# A nanobody against a YodL-like protein: side chains at the interface

The target was a YodL-like protein from Bacillaceae, and the binder was a nanobody (VHH) of 126 residues. All structures were computed, so every effect on binding described here is a prediction and not a measurement.

Target sequence: MLKELVGKRKKRFDVTLYQTPVFSQKKGYQEVYRLPVEENNHKECLDNVFKVFNISDCIPNDYGGRYVGTGDIISIEEGRNGQSFYQLQSGGWMKINRIRLR

Starting design: QVQLVESGGALVQPGGSLRLSCAASGFTVSDYAMRWYRQAPGKEREWVAAIAAFIDYTTYEDSVKGRFTISRDDARNTVYLQMNSLKPEDTAVYYCAADRYDRGRGGYGRGGYTHWGQGTQVTVSS

In silico complex, binder last:
Amino acid sequence: MLKELVGKRKKRFDVTLYQTPVFSQKKGYQEVYRLPVEENNHKECLDNVFKVFNISDCIPNDYGGRYVGTGDIISIEEGRNGQSFYQLQSGGWMKINRIRLR
Amino acid sequence: QVQLVESGGALVQPGGSLRLSCAASGFTVSDYAMRWYRQAPGKEREWVAAIAAFIDYTTYEDSVKGRFTISRDDARNTVYLQMNSLKPEDTAVYYCAADRYDRGRGGYGRGGYTHWGQGTQVTVSS
Repeated sequence: MLKELVGKRKKRFDVTLYQTPVFSQKKGYQEVYRLPVEENNHKECLDNVFKVFNISDCIPNDYGGRYVGTGDIISIEEGRNGQSFYQLQSGGWMKINRIRLR
Repeated sequence: QVQLVESGGALVQPGGSLRLSCAASGFTVSDYAMRWYRQAPGKEREWVAAIAAFIDYTTYEDSVKGRFTISRDDARNTVYLQMNSLKPEDTAVYYCAADRYDRGRGGYGRGGYTHWGQGTQVTVSS
């Protein structure tokens, strides 16, 4: 019992979503939303973000972007561990270099 | 005009399997975020599974993960929900839903642009 409680402490991720103004553009990404996410790792964080922004009941009322989908970029910030960038592609969320935001 | 027609709901014993179908007309399913929801008697509708537009990225509600699989057949313009290891708590009316994936705000918002089917009853009972 105790070891399960210790092993299930979630981490806080600062997430930023980026989308191009027009679907399928390769450049011109803009920040469309920021939110905190509590999950155990990046994979669960990315899945949570996809759920939130693809389930109409869960989308924040102030969200102005598209449903999160192909080509969108998500950054995850973990304080001193820095930022990681992921893009949704056919194989799922793929880690990318932040220079791709250009 | 957009239409979604679910089928495949049935009475099944615990541990059994069913495959639900959601046949779409008036739009191409790969262009939409496609989803399954369910509603048990006396309960609020809950999300079950989703498949992203254009790619085969899928995600599931925790209680069905590992048992249910959402898929899409572009040739038949149909979305499926394969349900394995069924439990009595899976008893519900299952609904297919589609939200247009497009640029800007066109496919979401307070106005509600979700297209729903009429539902198909799944009953898991001895």

Numbering runs sequentially along each chain and follows no antibody scheme. In the starting design, the binder's CDR2 loop lay against target Phe50, Thr70 and Leu88, with binder Tyr57 and Thr59 both hydrogen-bonded to target Asp47. CDR3 covered the target loop around Tyr67. Binder Arg35, from CDR1, bonded to the backbone of target Asn54, while framework Trp47 rested on target Lys51 and Ile55.

## 1. D99L + G104S

Under D99L + G104S, the predicted interface became weaker. Binder Asp99 had packed against target Tyr67 and hydrogen-bonded to it, while Gly104 had grazed target Arg66. The variant could not be placed confidently. Leucine's side chain cannot make that hydrogen bond, although either substitution may have been responsible.

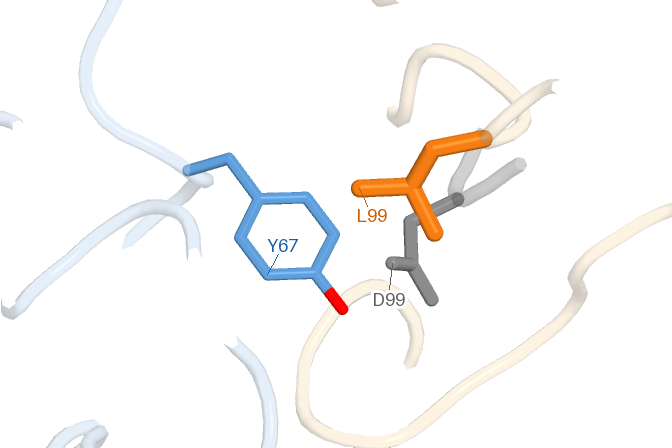
D99L beside target Tyr67, with the old side chain in gray, the new one in orange and the target in blue. The close-ups each come from a single predicted structure, whose polar contacts are dashed; some don't hold up in repeat predictions, and the text doesn't count them.

## 2. R105T

In silico, R105T lowered affinity relative to the starting design. Arg105, in CDR3, had only brushed target Gly64, and the threonine variant had no reliable pose. So slight a contact did not explain the loss.

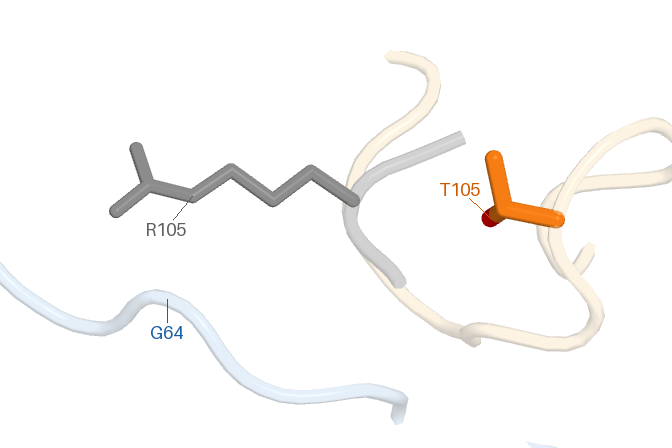
R105T near target Gly64, with the variant laid onto the earlier pose.

## 3. Y57R

Predicted binding for Y57R was far weaker than for the starting design. Binder Tyr57 had hydrogen-bonded to target Asp47 and Trp93 and nestled against Phe50, Leu88, Gly92 and Trp93. No dependable pose emerged with arginine, whose flexible, charged side chain probably suited this largely nonpolar site poorly.

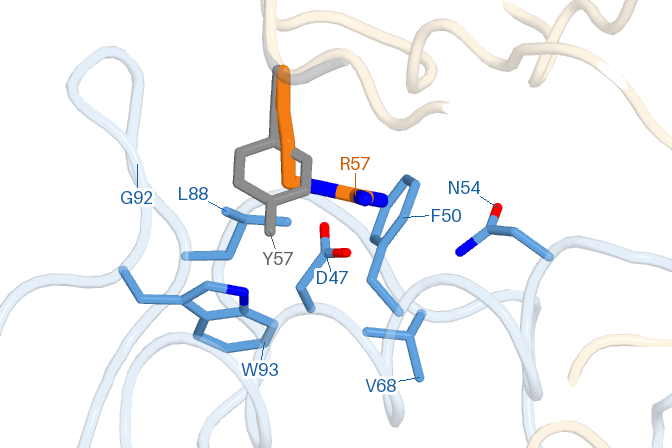
Y57R, overlaid on the earlier pose, among target Asp47, Phe50, Leu88 and Trp93.

## 4. R105T + G107S

The pair R105T + G107S underperformed the starting design in the predictions. Binder Arg105 had lain at the edge of target Gly64, and binder Gly107 had lacked a steady partner. The pose was again uncertain, and the added serine did not rescue R105T.

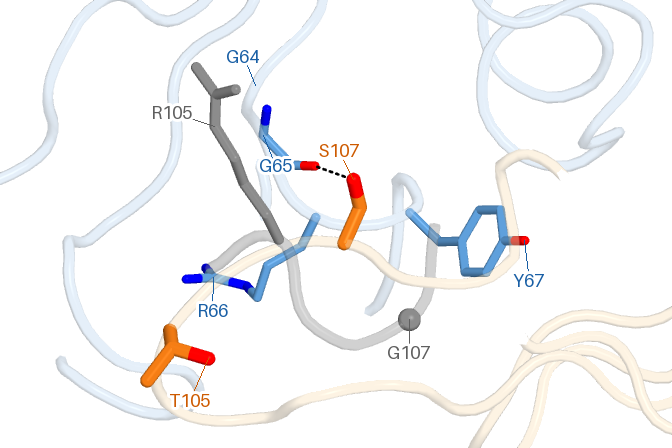
R105T + G107S beside the target loop from Gly64 to Tyr67.

## 5. G107S + Y108K

With G107S + Y108K, the modelled interface grew stronger, and this variant became the best design so far. Binder Tyr108 had leaned on target Ile59, Tyr63, Gly65 and Tyr67, whereas neither Ser107 nor Lys108 held a steady contact. Elsewhere, binder Arg103 gained a backbone-to-backbone hydrogen bond with target Tyr67, Arg105 bonded to the backbone of target Ser56, and binder Ile55 reached target Gln89, although Tyr101 left target Tyr67. CDR3 may have settled differently, but the roles of the two substitutions could not be separated.

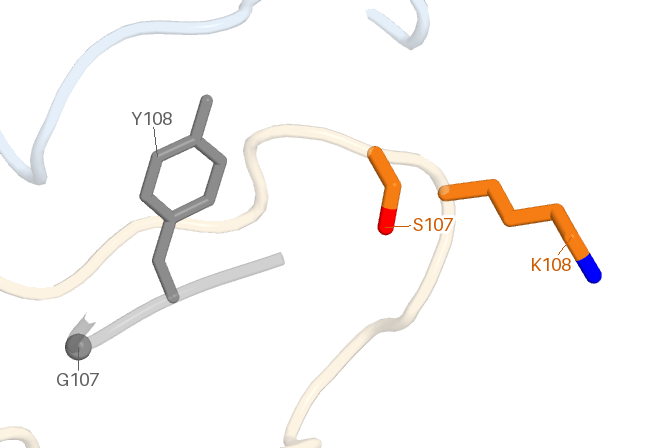
G107S + Y108K, with the old binder laid onto the new pose and no target residue close enough to draw.

## 6. I55S + R103V

I55S + R103V raised the computed affinity, and both substitutions were carried forward. Binder Ile55 had packed against target Thr70, Leu88, Gln89 and Ser90, whereas serine hydrogen-bonded to the backbone of Gln89 and Ser90. Its neighbours Phe54 and Asp56 gained backbone hydrogen bonds to target Thr70 and Ser90, respectively, suggesting that a small polar residue let CDR2 approach more closely.

Binder Val103 lost the arginine's backbone bond to target Tyr67. Hydrogen bonds from Tyr57 to target Trp93 and from Arg105 to the target backbone also disappeared.

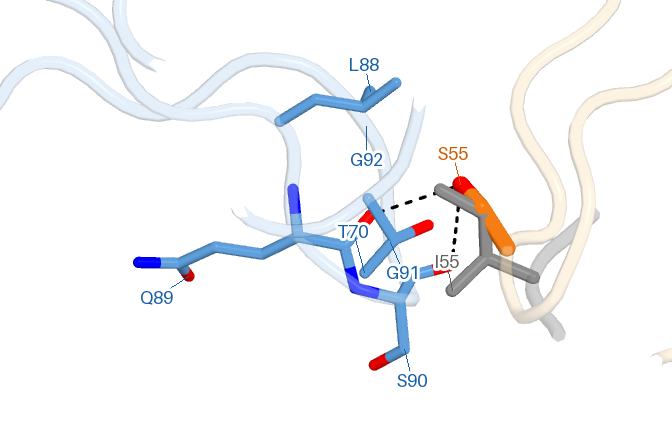
I55S beside target Thr70 and the stretch from Leu88 to Gly92.

## 7. S55I + D102S

Modelled binding for S55I + D102S fell far below that of the best design so far. The substitutions removed the hydroxyl that bonded to target Gln89 and Ser90 and the aspartate that rested on target Phe23. No trustworthy pose remained, and either loss could have mattered.

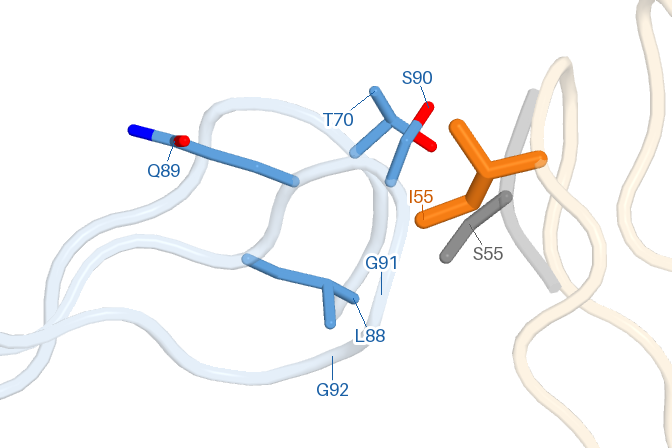
S55I near target Thr70, Gln89 and Ser90.

## 8. Y57V + T59D

Y57V + T59D was predicted to underperform the best design so far by a wide margin. Binder Tyr57 and Thr59 had both bonded to target Asp47 and touched Phe50, and the variant could not be positioned reliably. Valine probably left the ring's space unfilled, while aspartate may have been repelled by target Asp47.

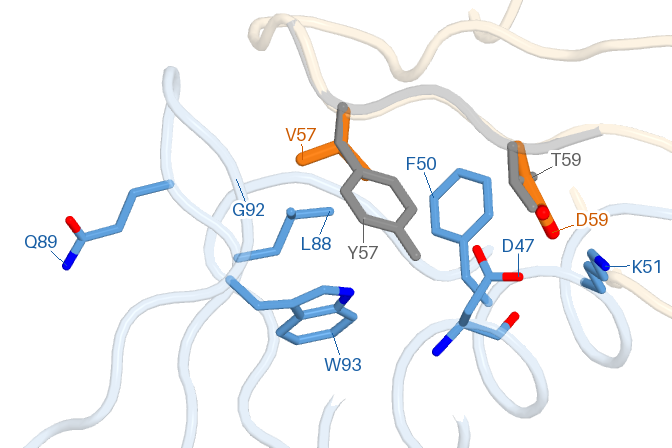
Y57V + T59D, overlaid on the earlier pose, near target Asp47, Phe50, Lys51 and Trp93.

## 9. Y57K

Under Y57K, the computed interface became far weaker. Lysine could in principle pair with target Asp47, but it offers no flat ring to Phe50, Leu88 and Trp93. As with arginine, no convincing pose formed, suggesting that positive charge could not replace aromatic packing.

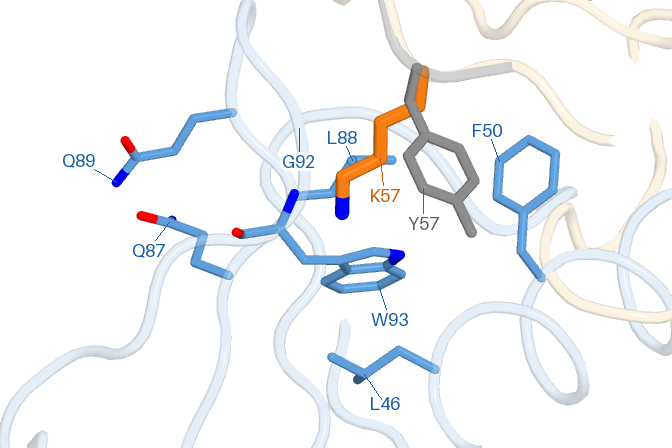
Y57K, laid onto the earlier pose, among target Leu46, Phe50, Leu88 and Trp93.

## 10. S55L + G104E

In silico, S55L + G104E sharply lowered affinity. Leucine could not reproduce the serine's bonds to target Gln89 and Ser90, and glutamate added bulk and charge where glycine had skimmed target Gly64, Gly65 and Arg66. Crowding at either site was plausible, but the pose was too uncertain to tell.

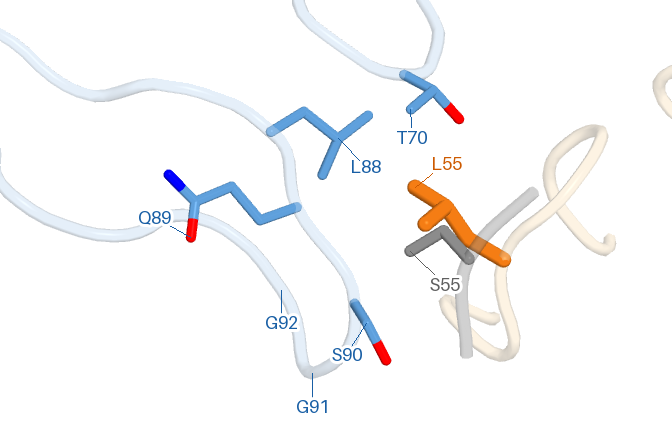
S55L beside target Thr70, Leu88, Gln89 and Ser90.

## 11. D99N + Y101W

Predicted binding strength for D99N + Y101W was lower than for the best design so far. Binder Asn99 kept the packing against target Tyr67 and added a hydrogen bond to it. Trp101 still touched target Phe23, reached Arg66 and made a backbone bond with Tyr67, but lost the tyrosine's hydrogen bonds to the backbone of target Gly69 and Thr70. Those bonds may have been worth more than the new contacts.

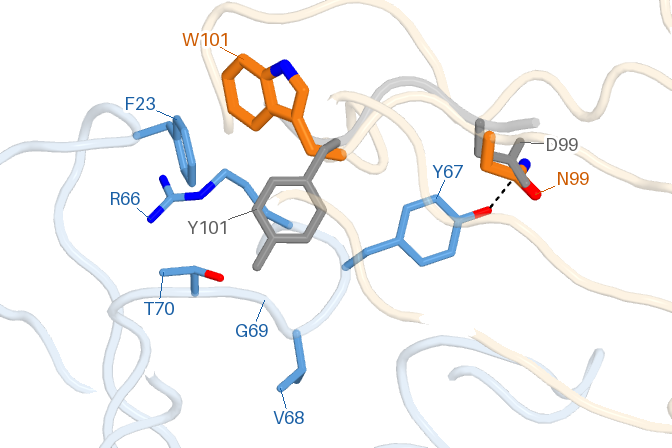
D99N + Y101W with target Phe23 and the stretch from Arg66 to Thr70.

## 12. Y57V + G106L

The pair Y57V + G106L trailed the best design so far by a large margin in the predictions. Valine removed both ring and hydroxyl from binder position 57, and leucine replaced a glycine that had lightly touched target Tyr63 and Gly64. No clear pose was found. Losing the tyrosine was a likely cause, although valine was never tested alone.

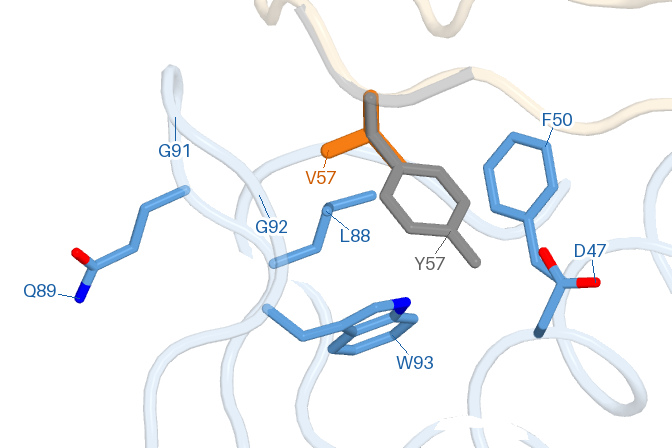
Y57V, overlaid on the earlier pose, near target Asp47, Phe50, Leu88 and Trp93.

## 13. S55I + V103G

With S55I + V103G, the modelled interface weakened. Isoleucine packed against target Thr70, Leu88 and Ser90, but the serine's hydrogen bonds vanished, along with the backbone bonds of binder Phe54 and Asp56. The restored bond from Tyr57 to target Trp93 apparently did not compensate. Binder position 103 made only marginal contact before and after.

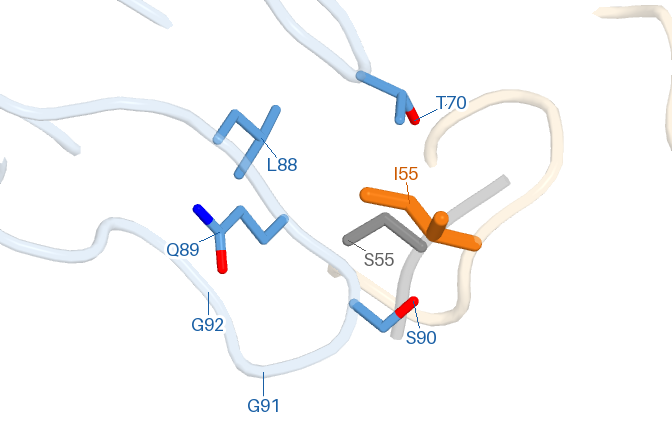
S55I against target Thr70, Leu88 and Ser90.

## 14. Y57F

Y57F lowered the computed affinity. Phenylalanine stayed against target Phe50, Leu88 and Trp93, but lost the hydrogen bond to Asp47 and the contact with Gly92. The penalty was milder than with arginine or lysine, suggesting that the ring maintained the pose and the hydroxyl added to its hold.

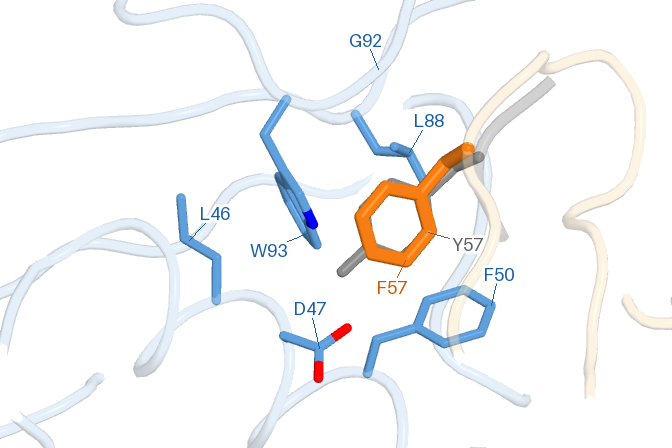
Y57F among target Asp47, Phe50, Leu88 and Trp93.

## 15. S55I + S107G

Expected binding for S55I + S107G was weaker than for the best design so far. Isoleucine again traded hydrogen bonds to target Gln89 and Ser90 for packing, and binder Phe54 and Asp56 again lost their backbone bonds. Gly107 merely grazed target Tyr67. The recurring pattern pointed to binder position 55, though S55I always came with a second substitution.

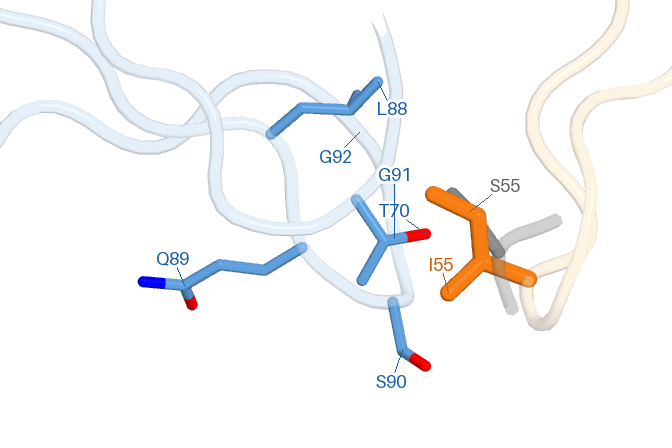
S55I beside target Thr70, Leu88, Gln89 and Ser90.

## 16. K108F

K108F was predicted to outperform the best design so far by a wide margin, and took its place. Binder Lys108 had lacked a steady partner, whereas phenylalanine packed against target Gln19, Thr20, Pro21, Gln30, Val32 and Gly65. Burying a nonpolar ring against proline and valine probably supplied much of the gain.

Binder Val103 also gained packing and a backbone bond with target Tyr67, and Arg35 added a hydrogen bond to target Asn54. In exchange, Phe54 lost its bond to target Thr70, Tyr101 its packing against target Gly69, and Asp102 its contact with target Phe23.

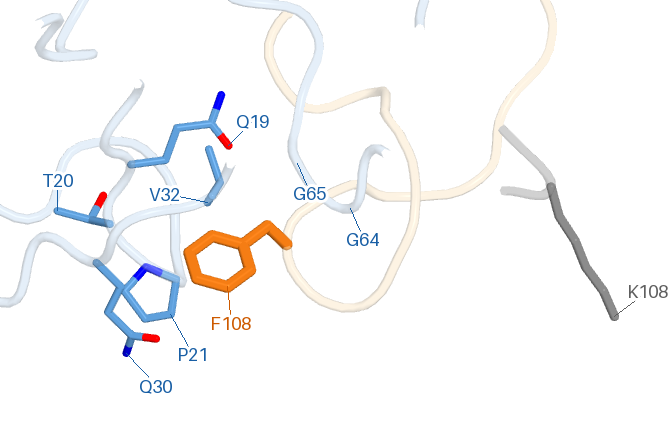
K108F near target Gln19, Pro21, Gln30 and Val32, with the old binder laid onto the new pose.

## 17. V103I + F108Y

Under V103I + F108Y, the predicted interface became weaker. Binder Ile103 lost the valine's hold on target Tyr67 and only brushed Arg66, while Tyr108 made no lasting contact. The patch around target Pro21 may not have accommodated a hydroxyl, consistent with the starting Tyr108 having lain elsewhere, but V103I could also have contributed.

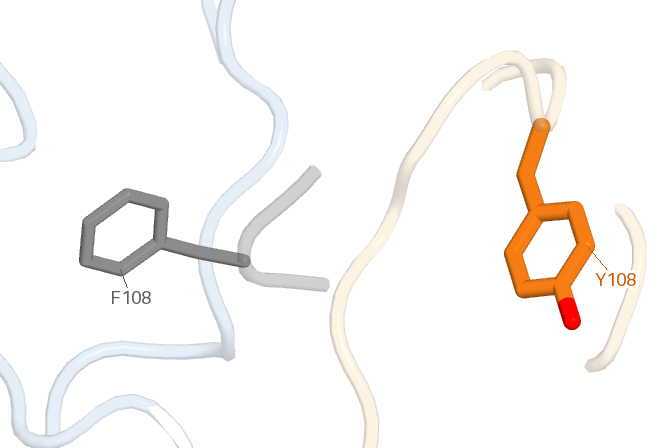
F108Y, with the old binder laid onto the new pose and no target residue close enough to draw.

## The final design and what the target favors

The best design overall was variant 16, which carried I55S + R103V + G107S + Y108F relative to the start. It was predicted to bind far better than the starting design, with a confidently modelled interface.

Final design: QVQLVESGGALVQPGGSLRLSCAASGFTVSDYAMRWYRQAPGKEREWVAAIAAFSDYTTYEDSVKGRFTISRDDARNTVYLQMNSLKPEDTAVYYCAADRYDVGRGSFGRGGYTHWGQGTQVTVSS

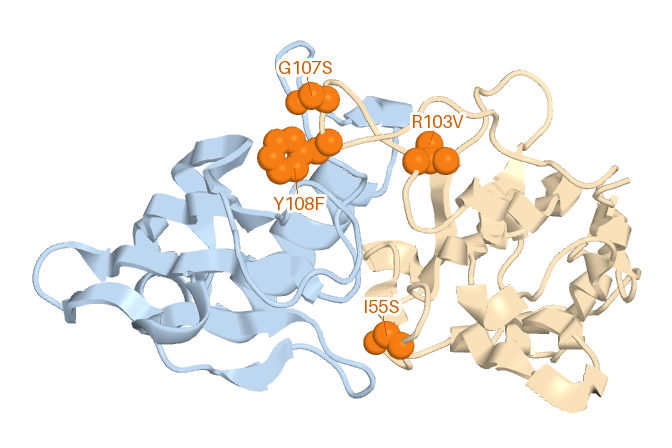
The final complex, with the target in pale blue, the binder in pale orange and the side chains that differ from the start as orange spheres.

The predictions favored two aromatic anchors on the binder, each supported by a single substitution. Tyrosine at 57 offered a ring to target Phe50, Leu88 and Trp93 and a hydroxyl to Asp47. Phenylalanine at 108 covered the patch around target Pro21 and Val32. Paired substitutions also pointed to a small hydrogen-bonding residue, serine, at binder position 55, facing the backbone of target Gln89 and Ser90.

Binder Arg35, Trp47, Thr59, Asp99, Tyr101 and Val103 supplied supporting contacts, though their individual worth was not isolated. Arg105, which ended against target Ile59, Pro60 and Gly65, was preferred to threonine even when its contact looked marginal.

The predictions argued most strongly against positive charge or loss of the ring at binder position 57. On the less direct evidence of pairs, they also discouraged bulky aliphatic residues at 55, aspartate at 59, tryptophan at 101, tyrosine at 108, and larger residues in place of binder Gly104 and Gly106.